Biochemist: The target is a DUF982 domain-containing protein, with this sequence: MADKRFATPLYVADGPRMIREIACLEDAIDFLETLREPVNGTVHDTALKACYRAASGLLAIEHGRRAFESFAMMSRLLEDVPPQPWKIPQEAGAGGGAAA

The starting minibinder is: SKEDEKKLKEVKKALEEIAKLGEPGLFINMSIALLQLVYLEDPKLSKEAMKLAVKVFKKNAKKNKKYKKLFKKKLKEFVKEKGGDEKEVDEAFN

Backbone model:
């Protein structure tokens, strides 16, 4: 079950200010198993089963990844890009004189 | 068989629950995931499960040609991966 890496990592909200990288099937399974109140049980269960079967080598890794991505997107947890410290803090700040 | 009918009923229920969410892209992706799982458990049910997925899609997709084209593409990729005949996808949409 270890280290079945995704071709491209996924990024999910983990609390209001945190983003968690999901880079492999183990990460996806851990996230799904620790989530307390999934928005939809059928989509959650399907994603978890697909990830487990992929981790067991019974499905291609990408099939588990796609199912997890779909769950995360439906749950409004999916982030489009990783957090990047060089990216735009000033837009949130509104700028000029008013900040004083 | 009786067990086969039970499995297909469970697949249909899952597909209908997903379709109720009103997101055609989600339905397409989750249908492919479900079909992969059905194939692993009982490959002989794969064709009937695919027909169910298409039927549920058509009932709930409201004639969206973009999503129909996408679903057909994804189903043909699935069928090709399993060594099947892609024409079965076209037949399921008839």
């Amino acid at each position: 079950m270890a280290d079945k890496r995704f071709a491209t990592p996924l990024y999910v909200a983990d609390g209001p200010r945190m983003i968690r990288e999901i880079a492999c099937l183990e990460d996806a399974i851990d996230f799904l198993e620790t989530l307390r109140e999934p928005v939809n049980g059928t989509v959650h269960d399907t994603a978890l089963k697909a990830c487990y079967r992929a981790a067991s080598g019974l499905l291609a890794i990408e099939h588990g990844r796609r199912a997890f991505e779909s769950f995360a997107m439906m749950s409004r947890l999916l982030e489009d890009v990783p957090p990047q410290p060089w990216k735009i803090p000033q837009e949130a700040g509104a700028g000029g004189g008013a900040a004083a | 068989s009786k067990e086969d009918e039970k499995k297909l009923k469970e697949v249909k229920k899952a597909l209908e629950e997903i379709a109720k969410l009103g997101e055609p892209g989600l339905f397409i992706n989750m249908s492919i995931a479900l079909l992969q799982l059905v194939y692993l458990e009982d490959p002989k049910l794969s064709k009937e499960a695919m027909k169910l997925a298409v039927k549920v899609f058509k009932k709930n997709a409201k004639k969206n040609k973009k999503y129909k084209k996408l679903f057909k593409k994804k189903l043909k990729e699935f069928v090709k991966e399993k060594g099947g005949d892609e024409k079965e996808v076209d037949e399921a949409f008839n």

Structural biologist: Every structure and outcome here is a prediction, with no binding measurements behind it.

Biochemist: What happens with phenylalanine in place of the binder's Leu37?

Structural biologist: It is a far poorer predicted binder than the starting design, our baseline. Leu37, in helix 2, rests against the target's Lys49, and with phenylalanine the model cannot place the binder reliably. A rigid ring may not fit where the branched leucine does.

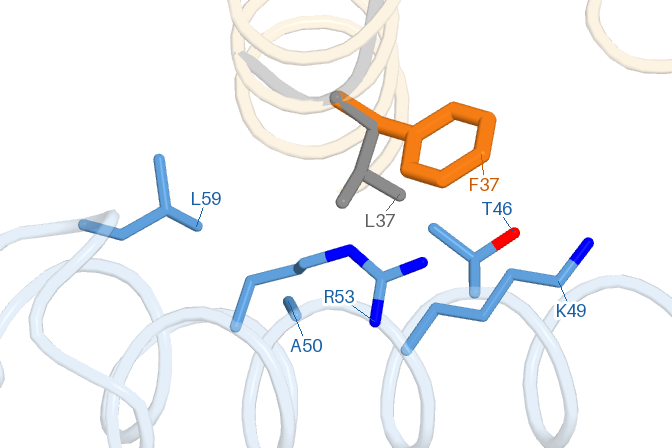
Phenylalanine (new, orange) in place of Leu37 (old, gray), overlaid on the baseline pose near target Lys49 and Ala50 (blue). These views use one predicted model apiece and draw its polar contacts as dashes; only those that persist from model to model count as bonds in the text.

Biochemist: How about tyrosine in place of Glu17, methionine in place of Leu26, glutamate in place of Leu34 and alanine in place of Glu81?

Structural biologist: That scores far below the baseline. Glu17 in helix 1 and Glu81 in helix 4 ordinarily hydrogen-bond to the target's Thr42 and His63. In helix 2, Leu26 touches target Ser70 and Met74, and Leu34 touches target Thr46. No dependable pose emerges, and the mutations' effects cannot be separated.

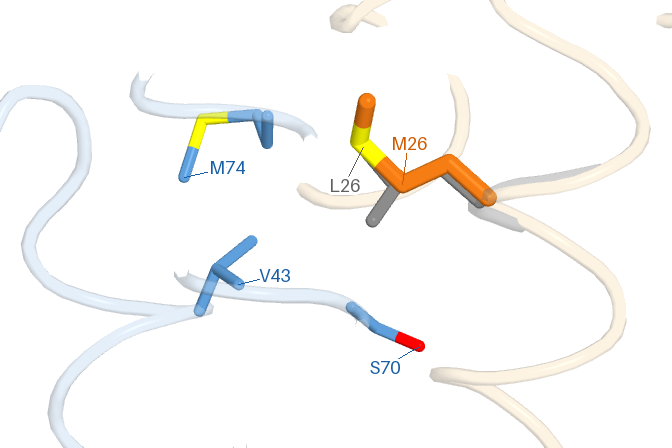
Methionine in place of Leu26, overlaid on the baseline pose near target Ser70 and Met74.

Biochemist: And threonine in place of Ala14, asparagine in place of Gln36, phenylalanine in place of Leu37 and glutamate in place of Leu40?

Structural biologist: Predicted affinity is much lower, and the pose is uncertain. Ala14 only grazes the target's Thr42, but Gln36 hydrogen-bonds to its His63, and Leu40 lies against its Arg53, Leu58 and Leu59. Charge beside those leucines could be costly, though Phe37 was already harmful alone.

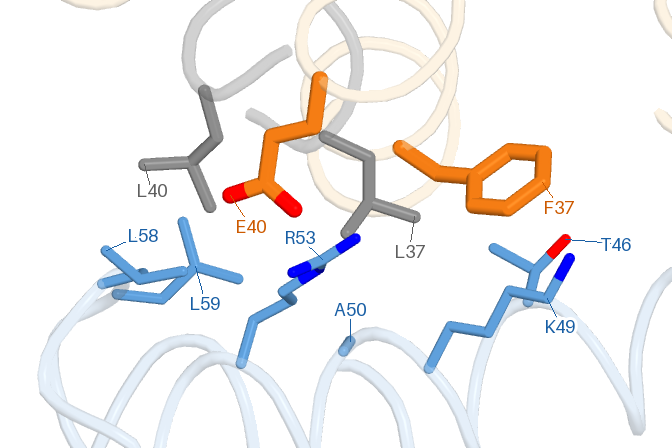
Phenylalanine in place of Leu37 and glutamate in place of Leu40, with target Lys49, Arg53, Leu58 and Leu59.

Biochemist: What does arginine in place of Lys74 do?

Structural biologist: It scores about level with the baseline, which stays. This helix 4 lysine sits near the target's Arg66, positive beside positive. Arginine adds some packing against that residue but keeps the like charge.

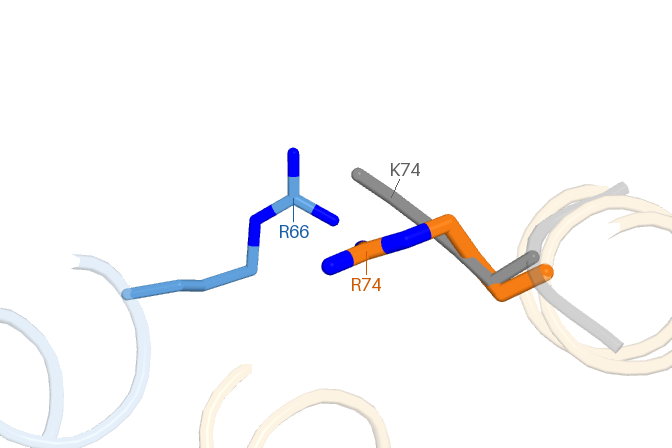
Arginine in place of Lys74, beside target Arg66.

Biochemist: Take threonine in place of Glu17, glutamate in place of Asn29, glycine in place of Gln36 and aspartate in place of Leu37.

Structural biologist: By the model, it is far less likely to bind, and it sits differently. Asp37 leaves the target's Lys49 to hydrogen-bond with the backbone from Gly41 to Val43. Asn29 touched target Arg66 and bonded to Ser70, whereas Glu29 meets target Thr46. Thr17 just brushes target Met73, and Gly36 has no lasting contact. New hydrogen bonds evidently need not make up for a lost arrangement.

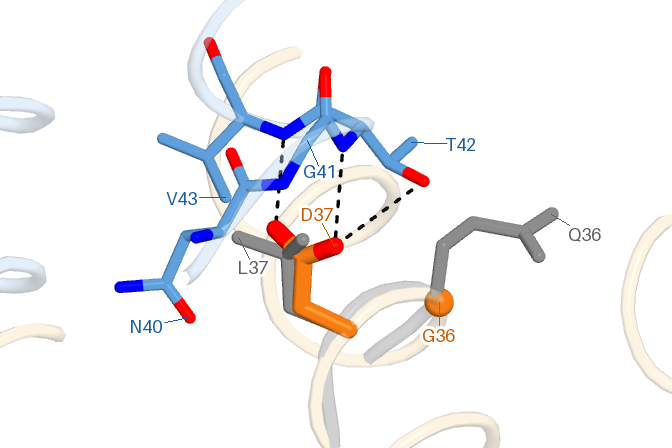
Aspartate in place of Leu37 and glycine in place of Gln36, with the old binder overlaid on the new pose near target Asn40 to Val43.

Biochemist: What about glutamine in place of both Leu21 and Met30, phenylalanine in place of Leu34 and lysine in place of Leu37?

Structural biologist: The set is predicted to destabilize the complex severely, and no convincing pose remains. In the baseline, Met30 in helix 2 spans the target's Val43, Thr46 and Ser70, while Leu21 in helix 1 meets its Asn40 and Met74. Lost nonpolar packing may contribute, as may putting Lys37 beside the target's positive Lys49.

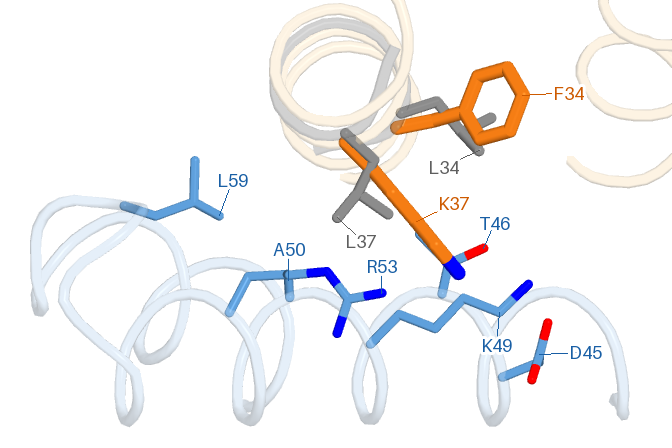
Lysine in place of Leu37 and phenylalanine in place of Leu34, overlaid on the baseline pose near target Thr46 and Lys49.

Biochemist: And alanine in place of Glu81, alone?

Structural biologist: Predicted affinity is far lower. Alanine cannot make the hydrogen bond to the target's His63 and loses steady contact altogether. The target's Thr46 also trades the binder's Leu34 for Leu37. I infer that the long carboxylate side chain helps anchor helix 4.

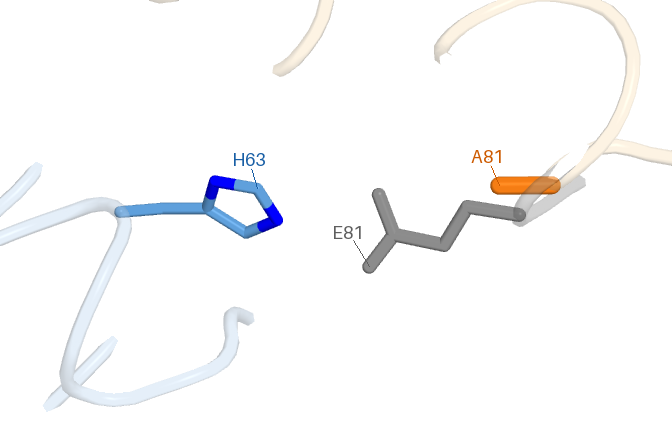
Alanine in place of Glu81, with target His63.

Biochemist: What about just tyrosine in place of Glu17?

Structural biologist: This is a much poorer predicted binder. Glutamate hydrogen-bonded to the target's Thr42, and with tyrosine the binder finds no reliable position. The ring may be awkward there, but without a pose that is a guess.

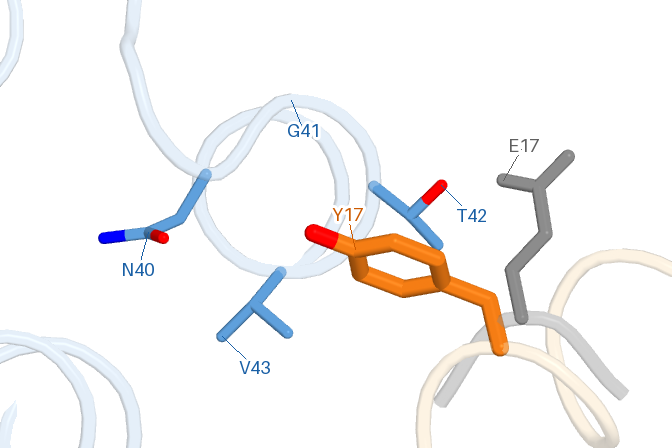
Tyrosine in place of Glu17, near target Asn40, Thr42 and Val43.

Biochemist: How does glutamine in place of Leu21 fare by itself?

Structural biologist: It scores above the baseline and becomes the new one. Glutamine touches the target's Asn40 and Met74, as leucine did, and its amide may suit that partly polar spot. The binder's Leu26 gains target Met73, and Leu37 gains target Thr46. Meanwhile, binder Ile18 leaves target Thr42, Glu17 touches that threonine without bonding, and Asn29 loses its bond to target Ser70. These mixed shifts don't clearly explain the gain.

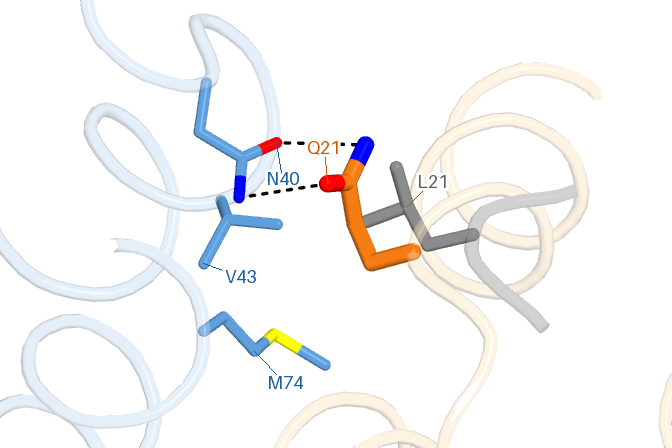
Glutamine in place of Leu21, with target Asn40, Val43 and Met74.

Biochemist: From there, what about histidine in place of Gln21, tryptophan in place of Met30, threonine in place of Leu34 and histidine in place of Leu37?

Structural biologist: The model finds it far less likely to bind and offers no trustworthy pose. Leu34 hardly reaches the target, but baseline Met30 nestles among its Val43, Thr46, Ala67, Ser70 and Met74. Tryptophan may overfill that space, though either histidine could also contribute.

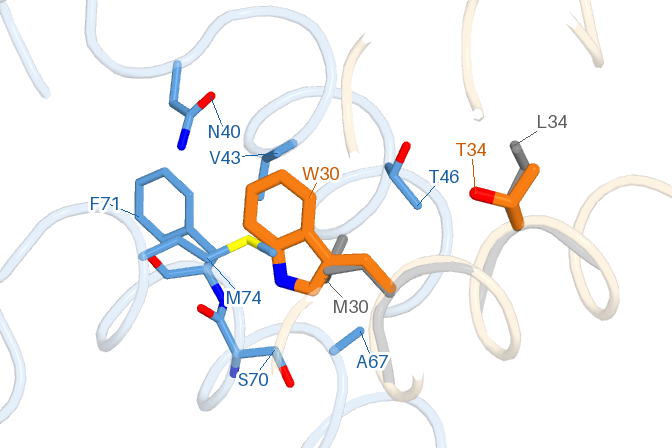
Tryptophan in place of Met30 and threonine in place of Leu34, overlaid on the baseline pose near target Val43, Thr46 and Ser70.

Biochemist: Consider glutamine in place of Glu17, asparagine in place of Gln21, and aspartate in place of both Leu26 and Glu81.

Structural biologist: It scores far below the baseline. Gln17 still touches the target's Thr42. Asn21 bonds to target Asn40 but leaves Met74, and Asp26 leaves target Ser70, holding a charge against Met73 and Met74. Asp81 loses the target's His63, presumably being too short. A new salt bridge from binder Glu41 to target Arg53 does not rescue the design.

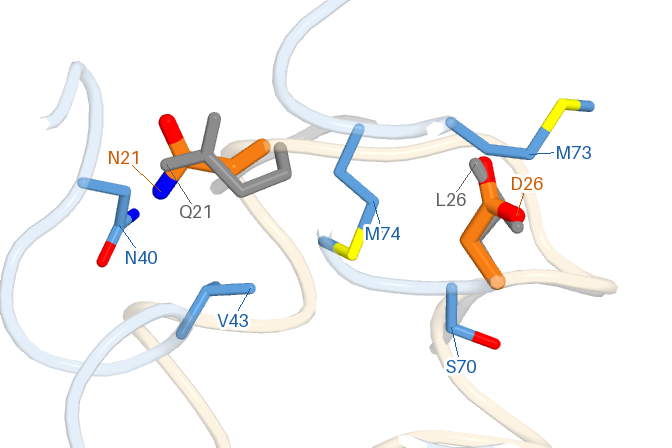
Aspartate in place of Leu26 and asparagine in place of Gln21, with target Asn40, Ser70, Met73 and Met74.

Biochemist: What does alanine in place of Gln36 do?

Structural biologist: It is predicted to destabilize the complex greatly. Alanine still touches the target's His63 but loses the hydrogen bond to it and the contact with Leu59. Binder Gln21 also leaves target Asn40, and Met30 leaves target Thr46. Binder Glu17 regains its bond and Ile18 meets target Val43 and Met74, but in this setting the losses apparently weigh more.

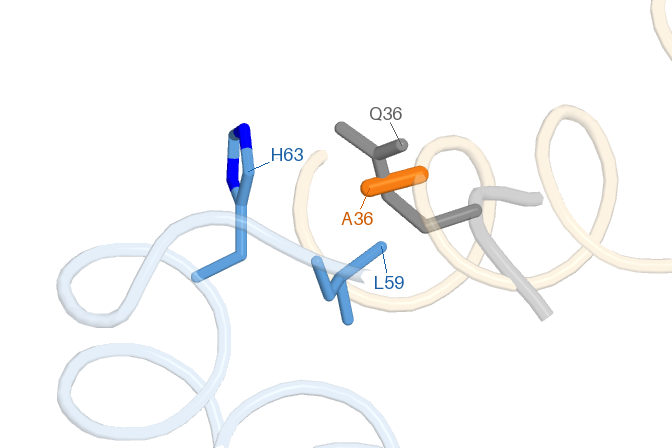
Alanine in place of Gln36, with target Leu59 and His63.

Biochemist: And alanine in place of Glu17, tyrosine in place of Leu26, asparagine in place of Met30 and glycine in place of Leu40?

Structural biologist: That is a far poorer predicted binder, with no settled pose. Asparagine offers less nonpolar surface than Met30, and glycine has no side chain to cover the target's Leu58 and Leu59. Lost packing is plausible, but no single mutation can be blamed.

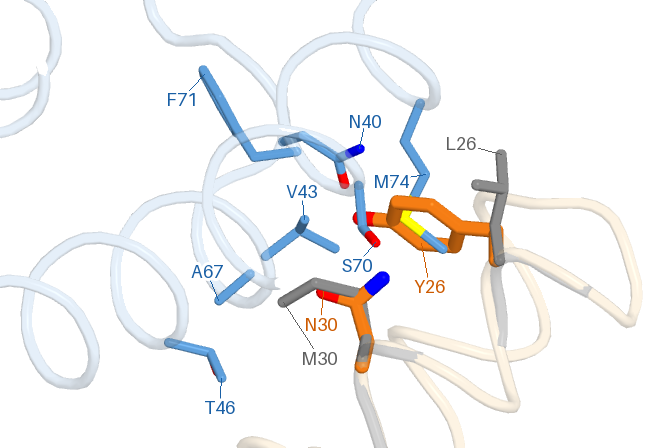
Asparagine in place of Met30 and tyrosine in place of Leu26, overlaid on the baseline pose near target Val43, Ser70 and Met74.

Biochemist: What about lysine in place of Glu5?

Structural biologist: Predicted affinity is essentially unchanged, so the baseline stays. Neither side chain at this helix 1 position keeps contact with the target, which probably explains why reversing the charge matters so little.

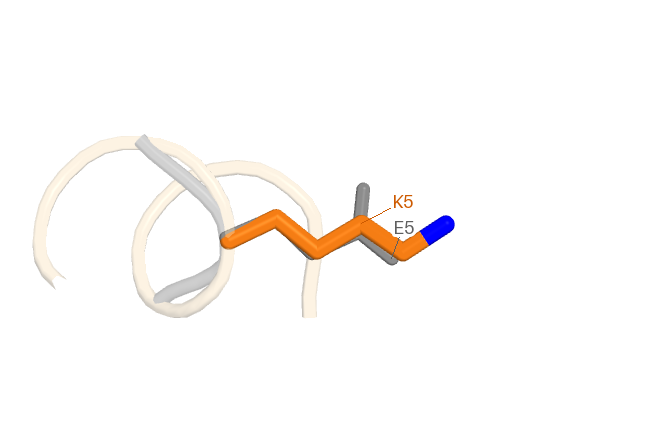
Lysine in place of Glu5, with no target residue close enough to draw.

Biochemist: Take glutamine in place of Leu26, isoleucine in place of Ala33, methionine in place of Leu37 and aspartate in place of Glu81.

Structural biologist: By the model, it is much less likely to bind. Gln26 adds a hydrogen bond to the target's Ser70, Ile33 presses on its His63 and Ala67, and Met37 trades its Thr46 for Ala50. However, binder residues 36 and 81 both lose their bonds to target His63, which may outweigh those additions.

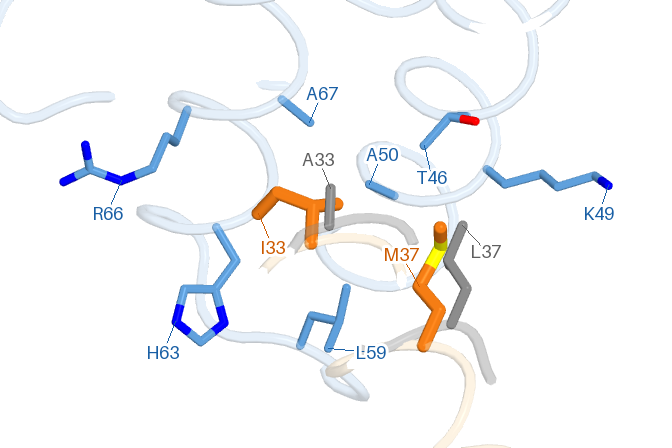
Methionine in place of Leu37 and isoleucine in place of Ala33, with target Lys49, Ala50, His63 and Ala67.

Biochemist: How about alanine in place of Gln21, glutamate in place of Asn29, and lysine in place of both Gln36 and Glu81?

Structural biologist: Predicted affinity is far lower, and the model cannot settle on a placement. Glu29 might complement the target's Arg66, but both hydrogen-bond partners of its His63 become lysines, which cannot accept such bonds when charged. That is one possible cause among these mutations.

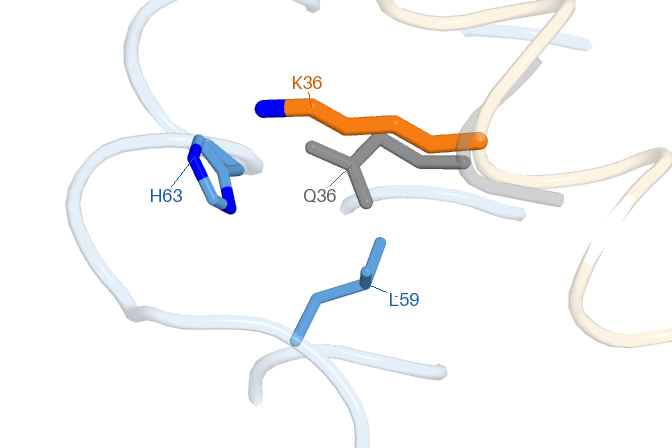
Lysine in place of Gln36, with target Leu59 and His63.

Biochemist: And lysine in place of Glu5, asparagine in place of Leu26, alanine in place of Gln36 and arginine in place of Lys74?

Structural biologist: This is a better predicted binder and becomes the baseline. Asn26 hydrogen-bonds to the target's Ser70 and still touches its Met74, while binder Asn29 regains its own bond to that serine. Ala36 leaves target His63 but touches Leu59, Arg74 leans on target Arg66, and Lys5 stays clear. Separately, Lys5 and Arg74 were neutral and Ala36 was very harmful. Paired amides at Ser70 may therefore help, but Asn26 never appears alone, so the credit belongs to the combination.

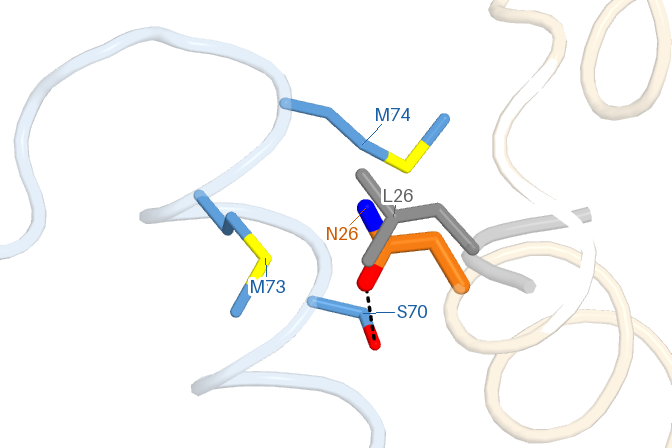
Asparagine in place of Leu26, with target Ser70, Met73 and Met74.

Biochemist: Which design is best overall?

Structural biologist: That one, with Lys5, Gln21, Asn26, Ala36 and Arg74. It scores far above the start and has a confidently predicted interface. Its sequence is: SKEDKKKLKEVKKALEEIAKQGEPGNFINMSIALLALVYLEDPKLSKEAMKLAVKVFKKNAKKNKKYKKLFKKRLKEFVKEKGGDEKEVDEAFN

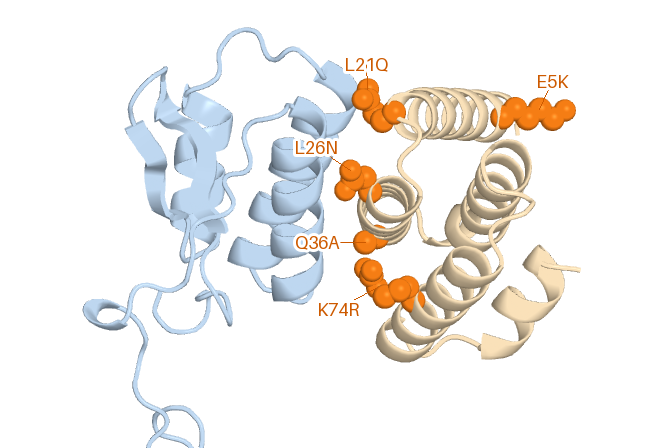
The whole final complex, with the target pale blue, the binder pale orange and side chains that differ from the start as orange spheres.

Biochemist: So what does this target want from a binder?

Structural biologist: The predictions favor nonpolar side chains along helix 2: Met30 against the target's Val43, Thr46, Ala67 and Ser70, Leu37 against its Thr46 and Lys49, and Leu40 against its Arg53, Leu58 and Leu59. Of these, only position 37 was changed alone.

Around them, the predictions favor polar groups with the right reach: Glu81 to target His63, Glu17 to target Thr42, Gln21 beside target Met74, and Asn26 with Asn29 at target Ser70. Position 5 takes either charge, and position 74 takes lysine or arginine.

They disfavor phenylalanine at 37, tyrosine at 17 and shortening Glu81. Alanine at 36 is tolerated only alongside the accompanying mutations, so keep glutamine there otherwise.